The target was arginine N-succinyltransferase.

Target sequence: MKIIRPIKVSDYKALNEIAQESGIGFTSLPVNEALLRRKLVKAEAAIQSTPTEPGMQSYLFVMEDTETGEVVGTSGIEATVGLQDAFYHYHVSKVVHASRELNVHNTAEILHFCNDYTGVSEICTLFLRENARQGLNGRFLSKMRFLFMAEHKERFADVVIAEMRGISDDKGRSPFWAWLEEHFFSMDFPTADYLTGIGNKVFIAELMPKYPIYVKLLSKAAQDCIGKVHEKTKPALRLLEQEGFKCRGYVDIFDAGPTVEADVKNIATVQASRKVSIVINDNLAQTDGETCFAINTSVEDFRACIAEIAYVDGNRVAIERATAKALGIKDGDSIRFSPANTKH

Starting minibinder: SYLAFILIRLIIYLEANIPKVSEAEQKLFNELIDIAKDAIRKGQTPKEVQKSLLEVFDRLFKEIEKNESPEVEEMLDFVESKLKKIYKYINLQ

Predicted complex (target, then binder):
């Protein structure tokens, strides 16, 4: 059986193996002991906290095979982004240049530099080891975060985002970033070394683009990157779109990959979820139940599993004893659950 | 390059905050500053810079894990933030 639980400091070895397997493109798990151990400490602290509003909590969960004890995947949530370092995007906006007297009406697209996602929640760190890429595991590892957010709303913002990796050329380079770096970050090292030595900090801060960038002024290769996802990210994007995530014109300032957002309350898994009391039924036949993703209502003792769930009445459901054990619950306790199959 | 801007921001922050921590901690944070300055001067690659910074960060983490202050923890968070930006930058190359 596969379960999902909060990561522990004792999971370091498994986390490091996953970091190595996820590769260079997976930036949320760097292959470095100190960085990974700090991530573990922060994740344990987040689970042990009792915040009344979202803050700097970084949640990290693992999928564990209960038969082997193997950790096979990760899934994470940042309670907020942009409250320490500024969190930037480009918004693809329109400007109109018009004169009725001259019979002119021209519409142009611009990249507008902004902080519009400051303080929103972010889902991140989704990885499943190759030997576990089967059945419902991928959907389970992704969707359980929406159940957690639905149960523990006070810990999260009203809006949640995901950053989708932008496209790159055949050498792994971002054409969007190449253009931006060439035109706005071309300071040579002797000049940078001199400015650093005399403490000219104000000049360095002013090198960031202050004004909107007309899309037409970008190279063709850079224009073609705007709002496009890396091929390997398309399956993840499809899953989020099925949950109701949308791109509202915000793109990453480095690779122009789209940022997708949803109101947490409008996420399909959240809307389909129910909180009910349980009855343990040792004779529950699979044909009597529906395959669901289920969570207990604990934060520190959080558990999620895939379960067969059958309605007893409007306020109670029957579950197998194995399911109750996996969730660490007993007769009369509450669960939150949603159907495993996406309906809308 | 964008690496140069990341390193300059690291230098500026650390120089401003280094008096708030112990002499032992100041030594390790000064090593980070020196690595960043040297990387700018020599035009080191992002991977070379990352390796050097992570080596000192690992020592800093071990030095502090027994007895850390809020000031040191905030400085560690800042350094970690810049290491993550370098890691992302490497993936753009």
């Amino acid at each position: 059986m596969k379960i999902i639980r909060p990561i522990k400091v004792s999971d370091y070895k498994a986390l490091n193996e996953i970091a190595q397997e996820s590769g260079i493109g997976f930036t949320s798990l760097p292959v470095n002991e100190a960085l990974l151990r700090r991530k573990l400490v922060k994740a344990e602290a987040a689970i042990q906290s009792t915040p009344t509003e979202p803050g700097m909590q970084s949640y990290l969960f693992v999928m564990e095979d209960t038969e082997t004890g193997e950790v096979v995947g990760t899934s994470g949530i940042e309670a907020t982004v942009g409250l320490q370092d500024a969190f930037y995007h480009y918004h693809v906006s329109k400007v109109v240049h018009a004169s009725r007297e001259l019979n002119v009406h021209n519409t142009a697209e611009i990249l507008h530099f902004c902080n519009d996602y400051t303080g929103v929640s972010e889902i991140c760190t989704l990885f499943l080891r190759e030997n576990a890429r089967q059945g419902l595991n991928g959907r389970f590892l992704s969707k359980m975060r929406f159940l957690f957010m639905a149960e523990h709303k006070e810990r999260f913002a009203d809006v949640v985002i995901a950053e989708m990796r932008g496209i790159s050329d055949d050498k792994g380079r971002s054409p969007f970033w190449a253009w931006l770096e060439e035109h706005f970050f071309s300071m040579d090292f002797p000049t940078a070394d001199y400015l650093t030595g005399i403490g000219n900090k104000v000049f360095i801060a002013e090198l960031m683009p202050k004004y909107p960038i007309y899309v037409k002024l970008l190279s063709k290769a850079a224009q073609d990157c705007i709002g496009k996802v890396h091929e390997k990210t398309k399956p993840a994007l499809r899953l989020l779109e099925q949950e109701g995530f949308k791109c509202r014109g915000y793109v990453d300032i480095f690779d122009a990959g789209p940022t997708v957002e949803a109101d947490v309350k409008n996420i399909a898994t959240v809307q389909a979820s129910r909180k009910v009391s349980i009855v343990i039924n040792d004779n529950l036949a699979q044909t009597d139940g529906e395959t669901c993703f289920a969570i207990n209502t604990s934060v520190e003792d959080f558990r999620a599993c895939i379960a067969e769930i059958a309605y007893v009445d409007g306020n109670r459901v029957a579950i197998e004893r194995a399911t109750a054990k996996a969730l660490g619950i007993k007769d009369g306790d509450s669960i939150r659950f949603s159907p495993a199959n996406t309906k809308h | 390059s964008y690496l140069a801007f990341i390193l300059i921001r690291l230098i500026i922050y650390l120089e401003a905050n280094i008096p708030k921590v112990s002499e032992a901690e100041q030594k390790l944070f000064n090593e980070l500053i020196d690595i960043a300055k040297d990387a700018i001067r020599k035009g080191q690659t992002p991977k070379e810079v990352q390796k050097s910074l992570l080596e000192v960060f690992d020592r800093l983490f071990k030095e502090i894990e027994k007895n850390e202050s809020p000031e040191v923890e905030e400085m560690l968070d800042f350094v970690e933030s810049k290491l993550k930006k370098i890691y992302k930058y490497i993936n753009l190359q």

All structures and binding outcomes here were predicted by computer, not measured.

The first mutant carried Y87R in binder helix 4, where the tyrosine had rested on target T27 and P30. Predicted affinity rose, and this became the running best. The arginine stayed against P30 and hydrogen-bonded to the T27 backbone, suggesting that a long, flexible donor suited this target loop.

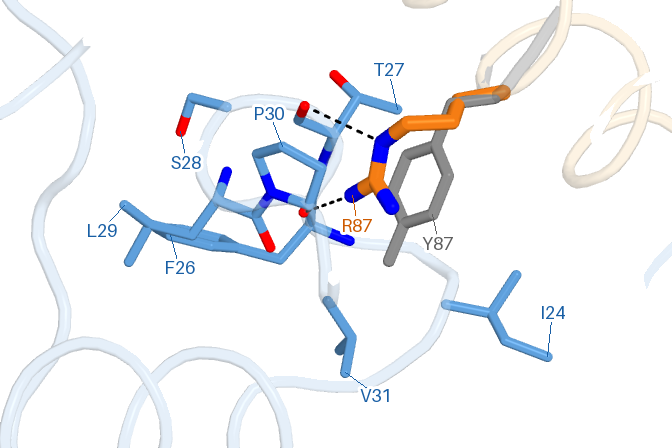
Y87R near target T27, S28 and P30, with the old side chain in gray, the new one in orange and target residues in blue. These views use one predicted model apiece and draw its polar contacts as dashes; a bond that most other predictions lack is treated as absent in the text.

Next came F5W, F57Y, E68A and K88R. F5 in helix 1 had touched target L207, F57 in helix 3 had met A34, L35 and R38, and K88 in helix 4 had paired with D252. Loop residue E68 had no lasting contact. The set gave a predicted gain and was kept. W5 reached target Y88 and M208, Y57 retained A34 and L35, and A68 stayed clear. R88 bridged to both D252 and D255 and lay against T27 and F254. The larger ring and extra salt bridge may both have contributed.

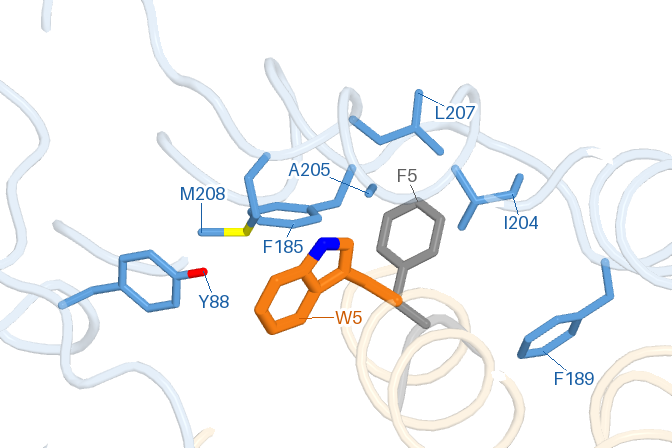
F5W among target Y88, F185, L207 and M208.

Y57F alone restored the starting residue where the binder's tyrosine had contacted target A34 and L35. It ranked lower, so Y57 stayed. Although phenylalanine regained target R38, binder K84 lost T27. The hydroxyl appeared useful, but the contacts did not show why.

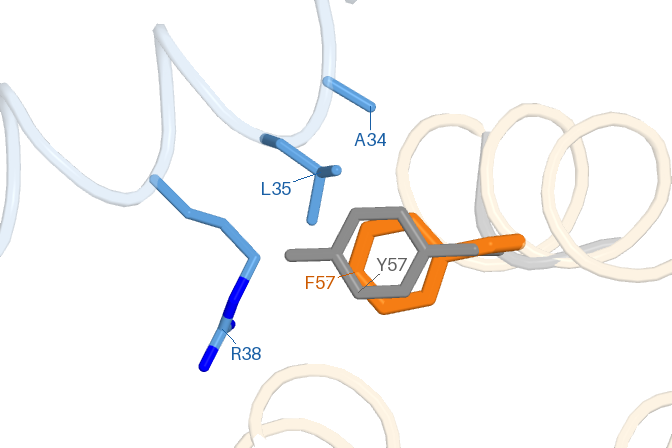
Y57F beside target A34, L35 and R38.

R9Q in helix 1 was paired with L92Q in helix 4. R9 had only grazed target Y88 and A205, while L92 had leaned on W177 and F254. The pair was predicted to strengthen binding and was carried forward. Q9 remained peripheral, whereas Q92 kept both aromatic contacts and added a hydrogen bond to the target's S174 backbone. Binder Y2, W5 and I8 also gained packing. Glutamine's ability to both pack and bond was a plausible reason, though neither substitution was tried alone.

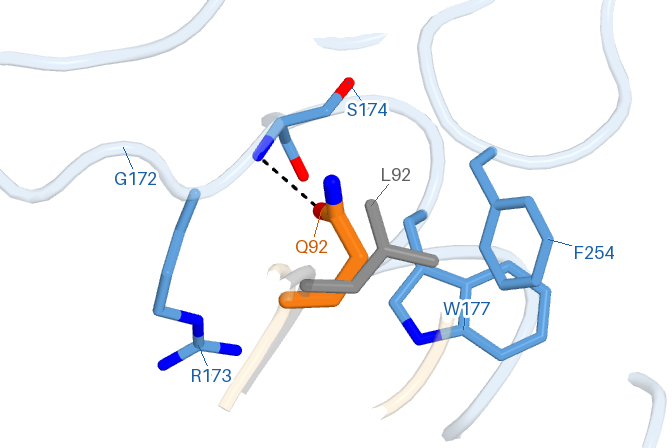
L92Q near target S174, W177 and F254.

Another mutant combined Y2I, Y57W, L76Q and D77V. Y2 in helix 1 had nestled among target W177, F185, I253 and F254, and Y57 against A34 and L35. In helix 4, L76 had touched target R38, and D77 had formed salt bridges with R38 and K42. Predicted affinity fell sharply, and the set was dropped. The binder could not be placed reliably, so its new contacts were unknown. Removing an aromatic anchor and an acidic partner together may have been too costly.

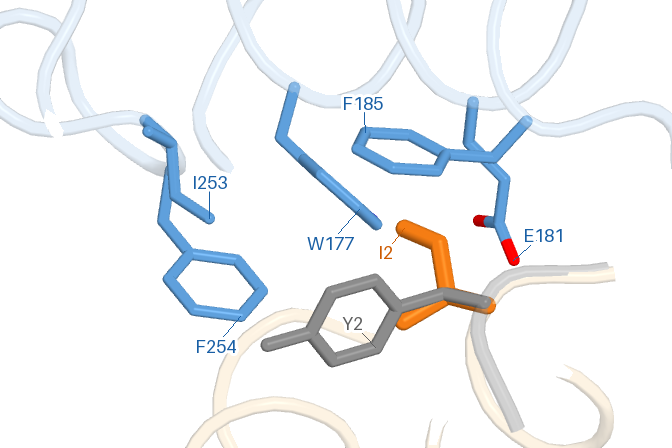
Y2I, overlaid on the earlier design's pose, with target W177, F185, I253 and F254.

D77N and N91Q both lay in helix 4. D77 had paired with target R38 and K42, and N91 had touched I24 and bonded to its backbone. Predicted binding was essentially unchanged, and the running best stood. N77 hydrogen-bonded to target R38, K42 and Q84, while Q91 only brushed I24 and nearby loop residues. Hydrogen bonds may therefore have largely made up for the charge at position 77.

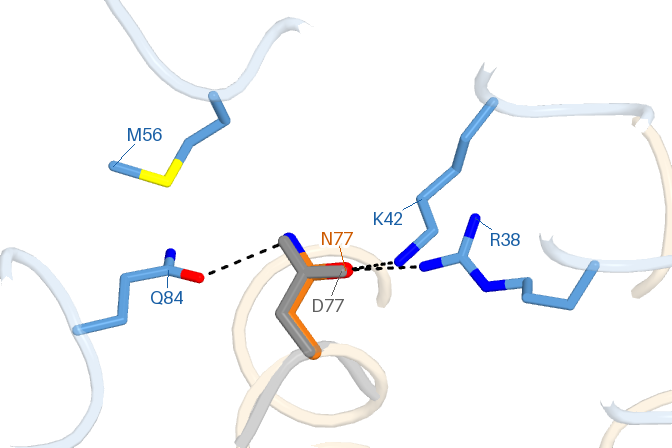
D77N with target R38, K42 and Q84.

F61L in helix 3 came with L76M, F78I and K84L in helix 4. On the target, F61 had covered A34, R37 and R38, L76 had touched R38, F78 had met Q84 and D85, and K84 had rested on T27. The result was a predicted loss, and none was kept. L61 no longer reached R37, M76 scarcely met R38, I78 held the same partners, and L84 shifted to P30. Thinner packing around the two target arginines was one possible cause.

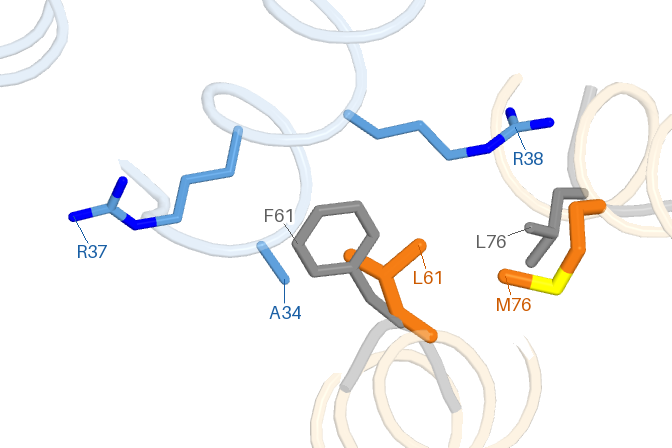
F61L and L76M beside target A34, R37 and R38.

Y57Q, E74Q and Q92R followed. Y57 had lain against target A34 and L35, E74 in helix 4 had made a backbone hydrogen bond with target Q84, and Q92 had engaged S174, W177 and F254. This mutant ranked far below the running best and was discarded. Q57 made only glancing contact with L35, while Q74 preserved its bond. R92 gained a salt bridge to target D255 but lost S174 and W177 and approached the positively charged R165. Repulsion there and reduced packing at binder position 57 could both have hurt.

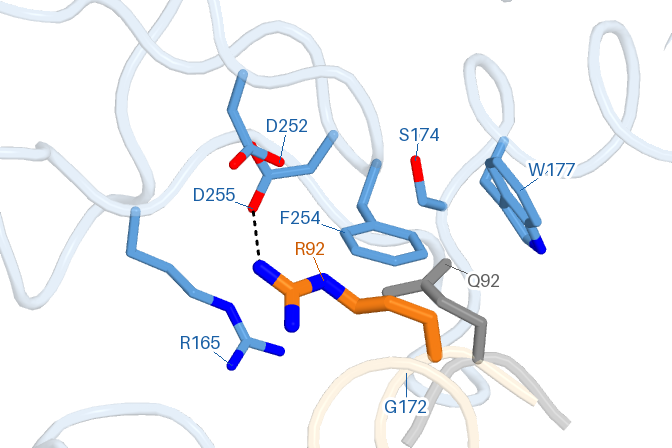
Q92R among target R165, S174, W177, F254 and D255.

I12L in helix 1 was combined with E80I, L83F and R87L in helix 4. I12 had touched target I204, E80 had salt-bridged to R38 and K42, L83 had skimmed L35, and R87 had held T27 and P30. The substitutions were expected to hurt binding badly and were not retained. No dependable bound structure emerged. The nonpolar replacements could supply neither the salt bridges of E80 nor the side-chain hydrogen bond of R87, which offered a likely explanation.

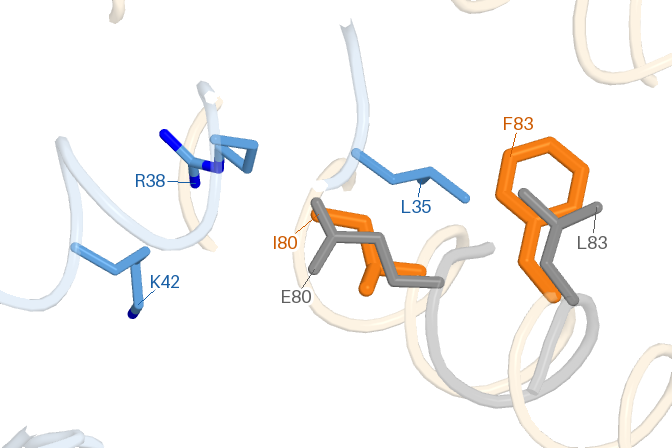
E80I and L83F near target L35, R38 and K42.

The next mutant carried I12Y, I40L, E80R and K84Q. On the target, I12 had contacted I204, I40 in helix 2 had met F189, A192 and D193, E80 had paired with R38 and K42, and K84 had touched T27. A large predicted loss left the running best in place. The binding geometry was too uncertain to assign contacts. Reversing the charge at position 80 probably opposed target R38 and K42, though the other substitutions could have shared the blame.

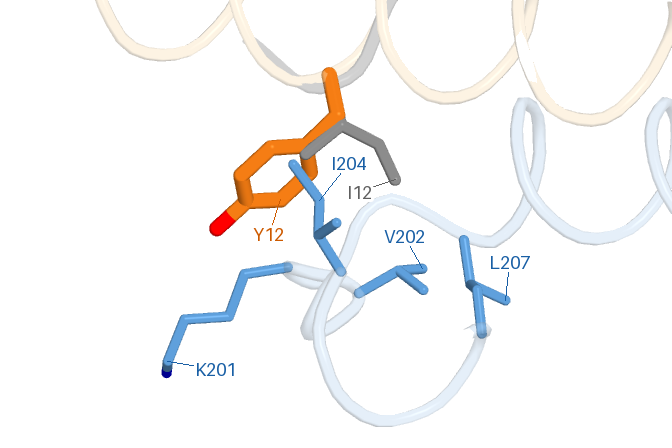
I12Y, overlaid on the earlier design's pose, with target K201, I204 and L207.

I12N, D58T and F78M altered helices 1, 3 and 4. I12 had sat against target I204, D58 against A34, and F78 against Q84 and D85. This mutant ranked higher and became the running best. N12 hydrogen-bonded to target Y194 and the K201 backbone, while T58 and M78 kept their predecessors' partners. Binder I8, K37 and I40 picked up target Y194, L195 and T191, respectively, although some other contacts were lost. The small amide's new bonds and the nearby repacking plausibly explained the gain.

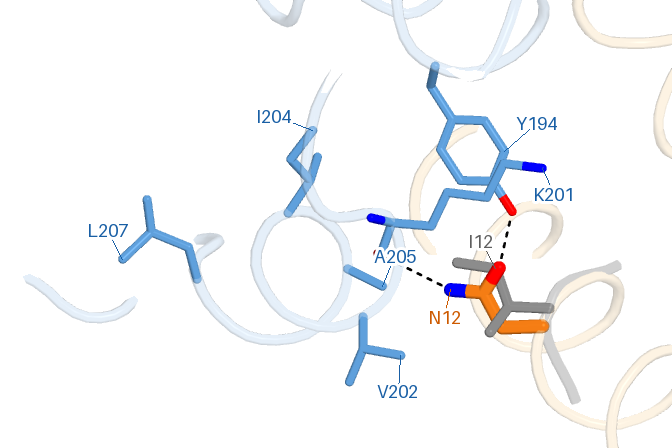
I12N beside target Y194, K201 and I204.

S1Y, I8P, F61Y and E73K were then made together. The terminal S1 had lightly touched target F185 and M187, and I8 in helix 1 had met F189, Y194 and A205. F61 had covered target A34, R37 and R38, and E73 in helix 4 had made a backbone hydrogen bond with R38. Predicted affinity fell steeply, so all were dropped. Y1 lay on target F185 and S186, P8 shifted to I204, Y61 lost A34, and K73 hardly reached R38. Proline may have distorted helix 1, consistent with binder N12 losing Y194, and lysine may have been unwelcome near R38.

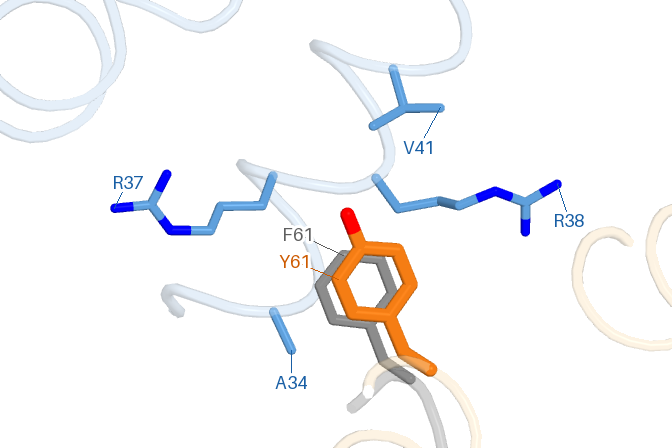
F61Y with target A34, R37, R38 and V41.

Y2K alone replaced the binder tyrosine that had sat among target W177, F185 and F254. It was predicted to weaken binding greatly, and Y2 was retained. Lysine still reached W177 and F254 but lost F185, and binder I8 and N12 lost interactions with target Y194. A flexible, charged chain was apparently a poor substitute for a ring in this aromatic patch.

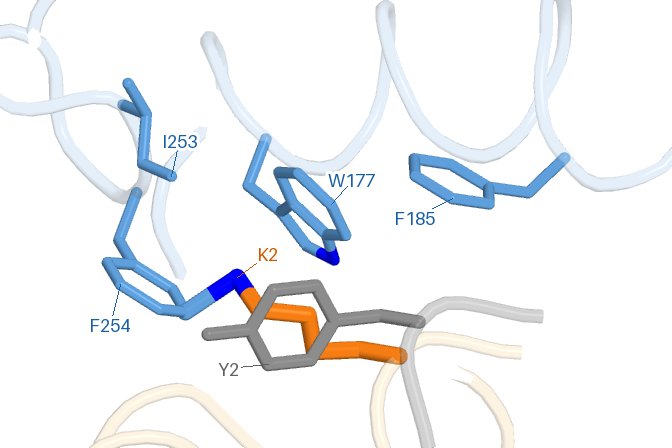
Y2K among target W177, F185, I253 and F254.

T58A was paired with N91Q. T58 had rested on target A34, and N91 had bonded to the I24 backbone. The ranking stayed about level, and neither substitution was adopted. A58 only grazed A34, and Q91 lay against target G25 without the hydrogen bond. Neither original contact seemed essential.

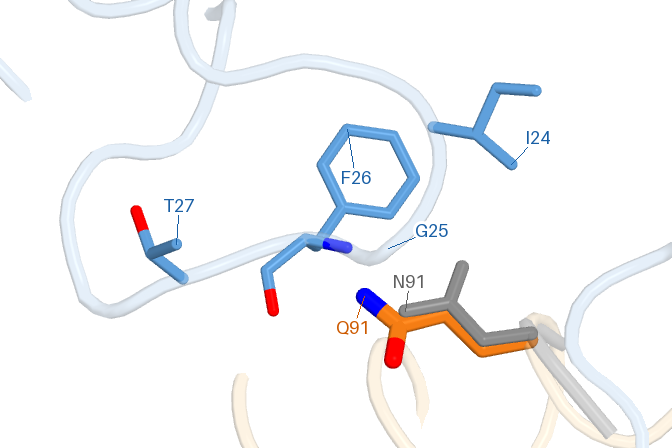
N91Q beside target I24, G25, F26 and T27.

The best design overall came from the I12N, D58T and F78M mutant, which also inherited F5W, R9Q, F57Y, E68A, Y87R, K88R and L92Q. It ranked far above the start, and its interface was predicted with confidence.

Final sequence: SYLAWILIQLINYLEANIPKVSEAEQKLFNELIDIAKDAIRKGQTPKEVQKSLLEVYTRLFKEIEKNASPEVEEMLDMVESKLKKIRRYINQQ

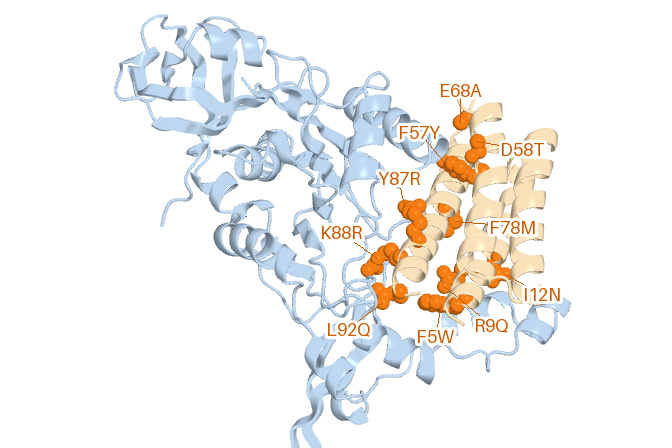
The final complex, with the target in pale blue, the binder in pale orange and side chains that differ from the start as orange spheres.

The predictions favored aromatic side chains against the target's hydrophobic surfaces: binder Y2 on W177, F185 and F254, W5 on Y88, F113, F185 and M208, and Y57 on A34 and L35. They also favored hydrogen-bond donors that reached target backbone, with binder R87 at T27, Q92 at G172 and S174, and N12 at K201. Single substitutions supported Y2, Y57 and R87, while the rest were judged only in groups.

Charges were complementary in the favored design. Binder R88 faced target D252, and binder D77 and E80 faced target R38 and K42, with F61 and L76 packed alongside. Position 77 appeared to tolerate a neutral amide, and positions 58 and 91 allowed modest changes. The predictions argued against lysine at 2 and phenylalanine at 57 and, less directly, against a nonpolar or positive residue at 80, proline within helix 1, and positive charge near target R38 or R165.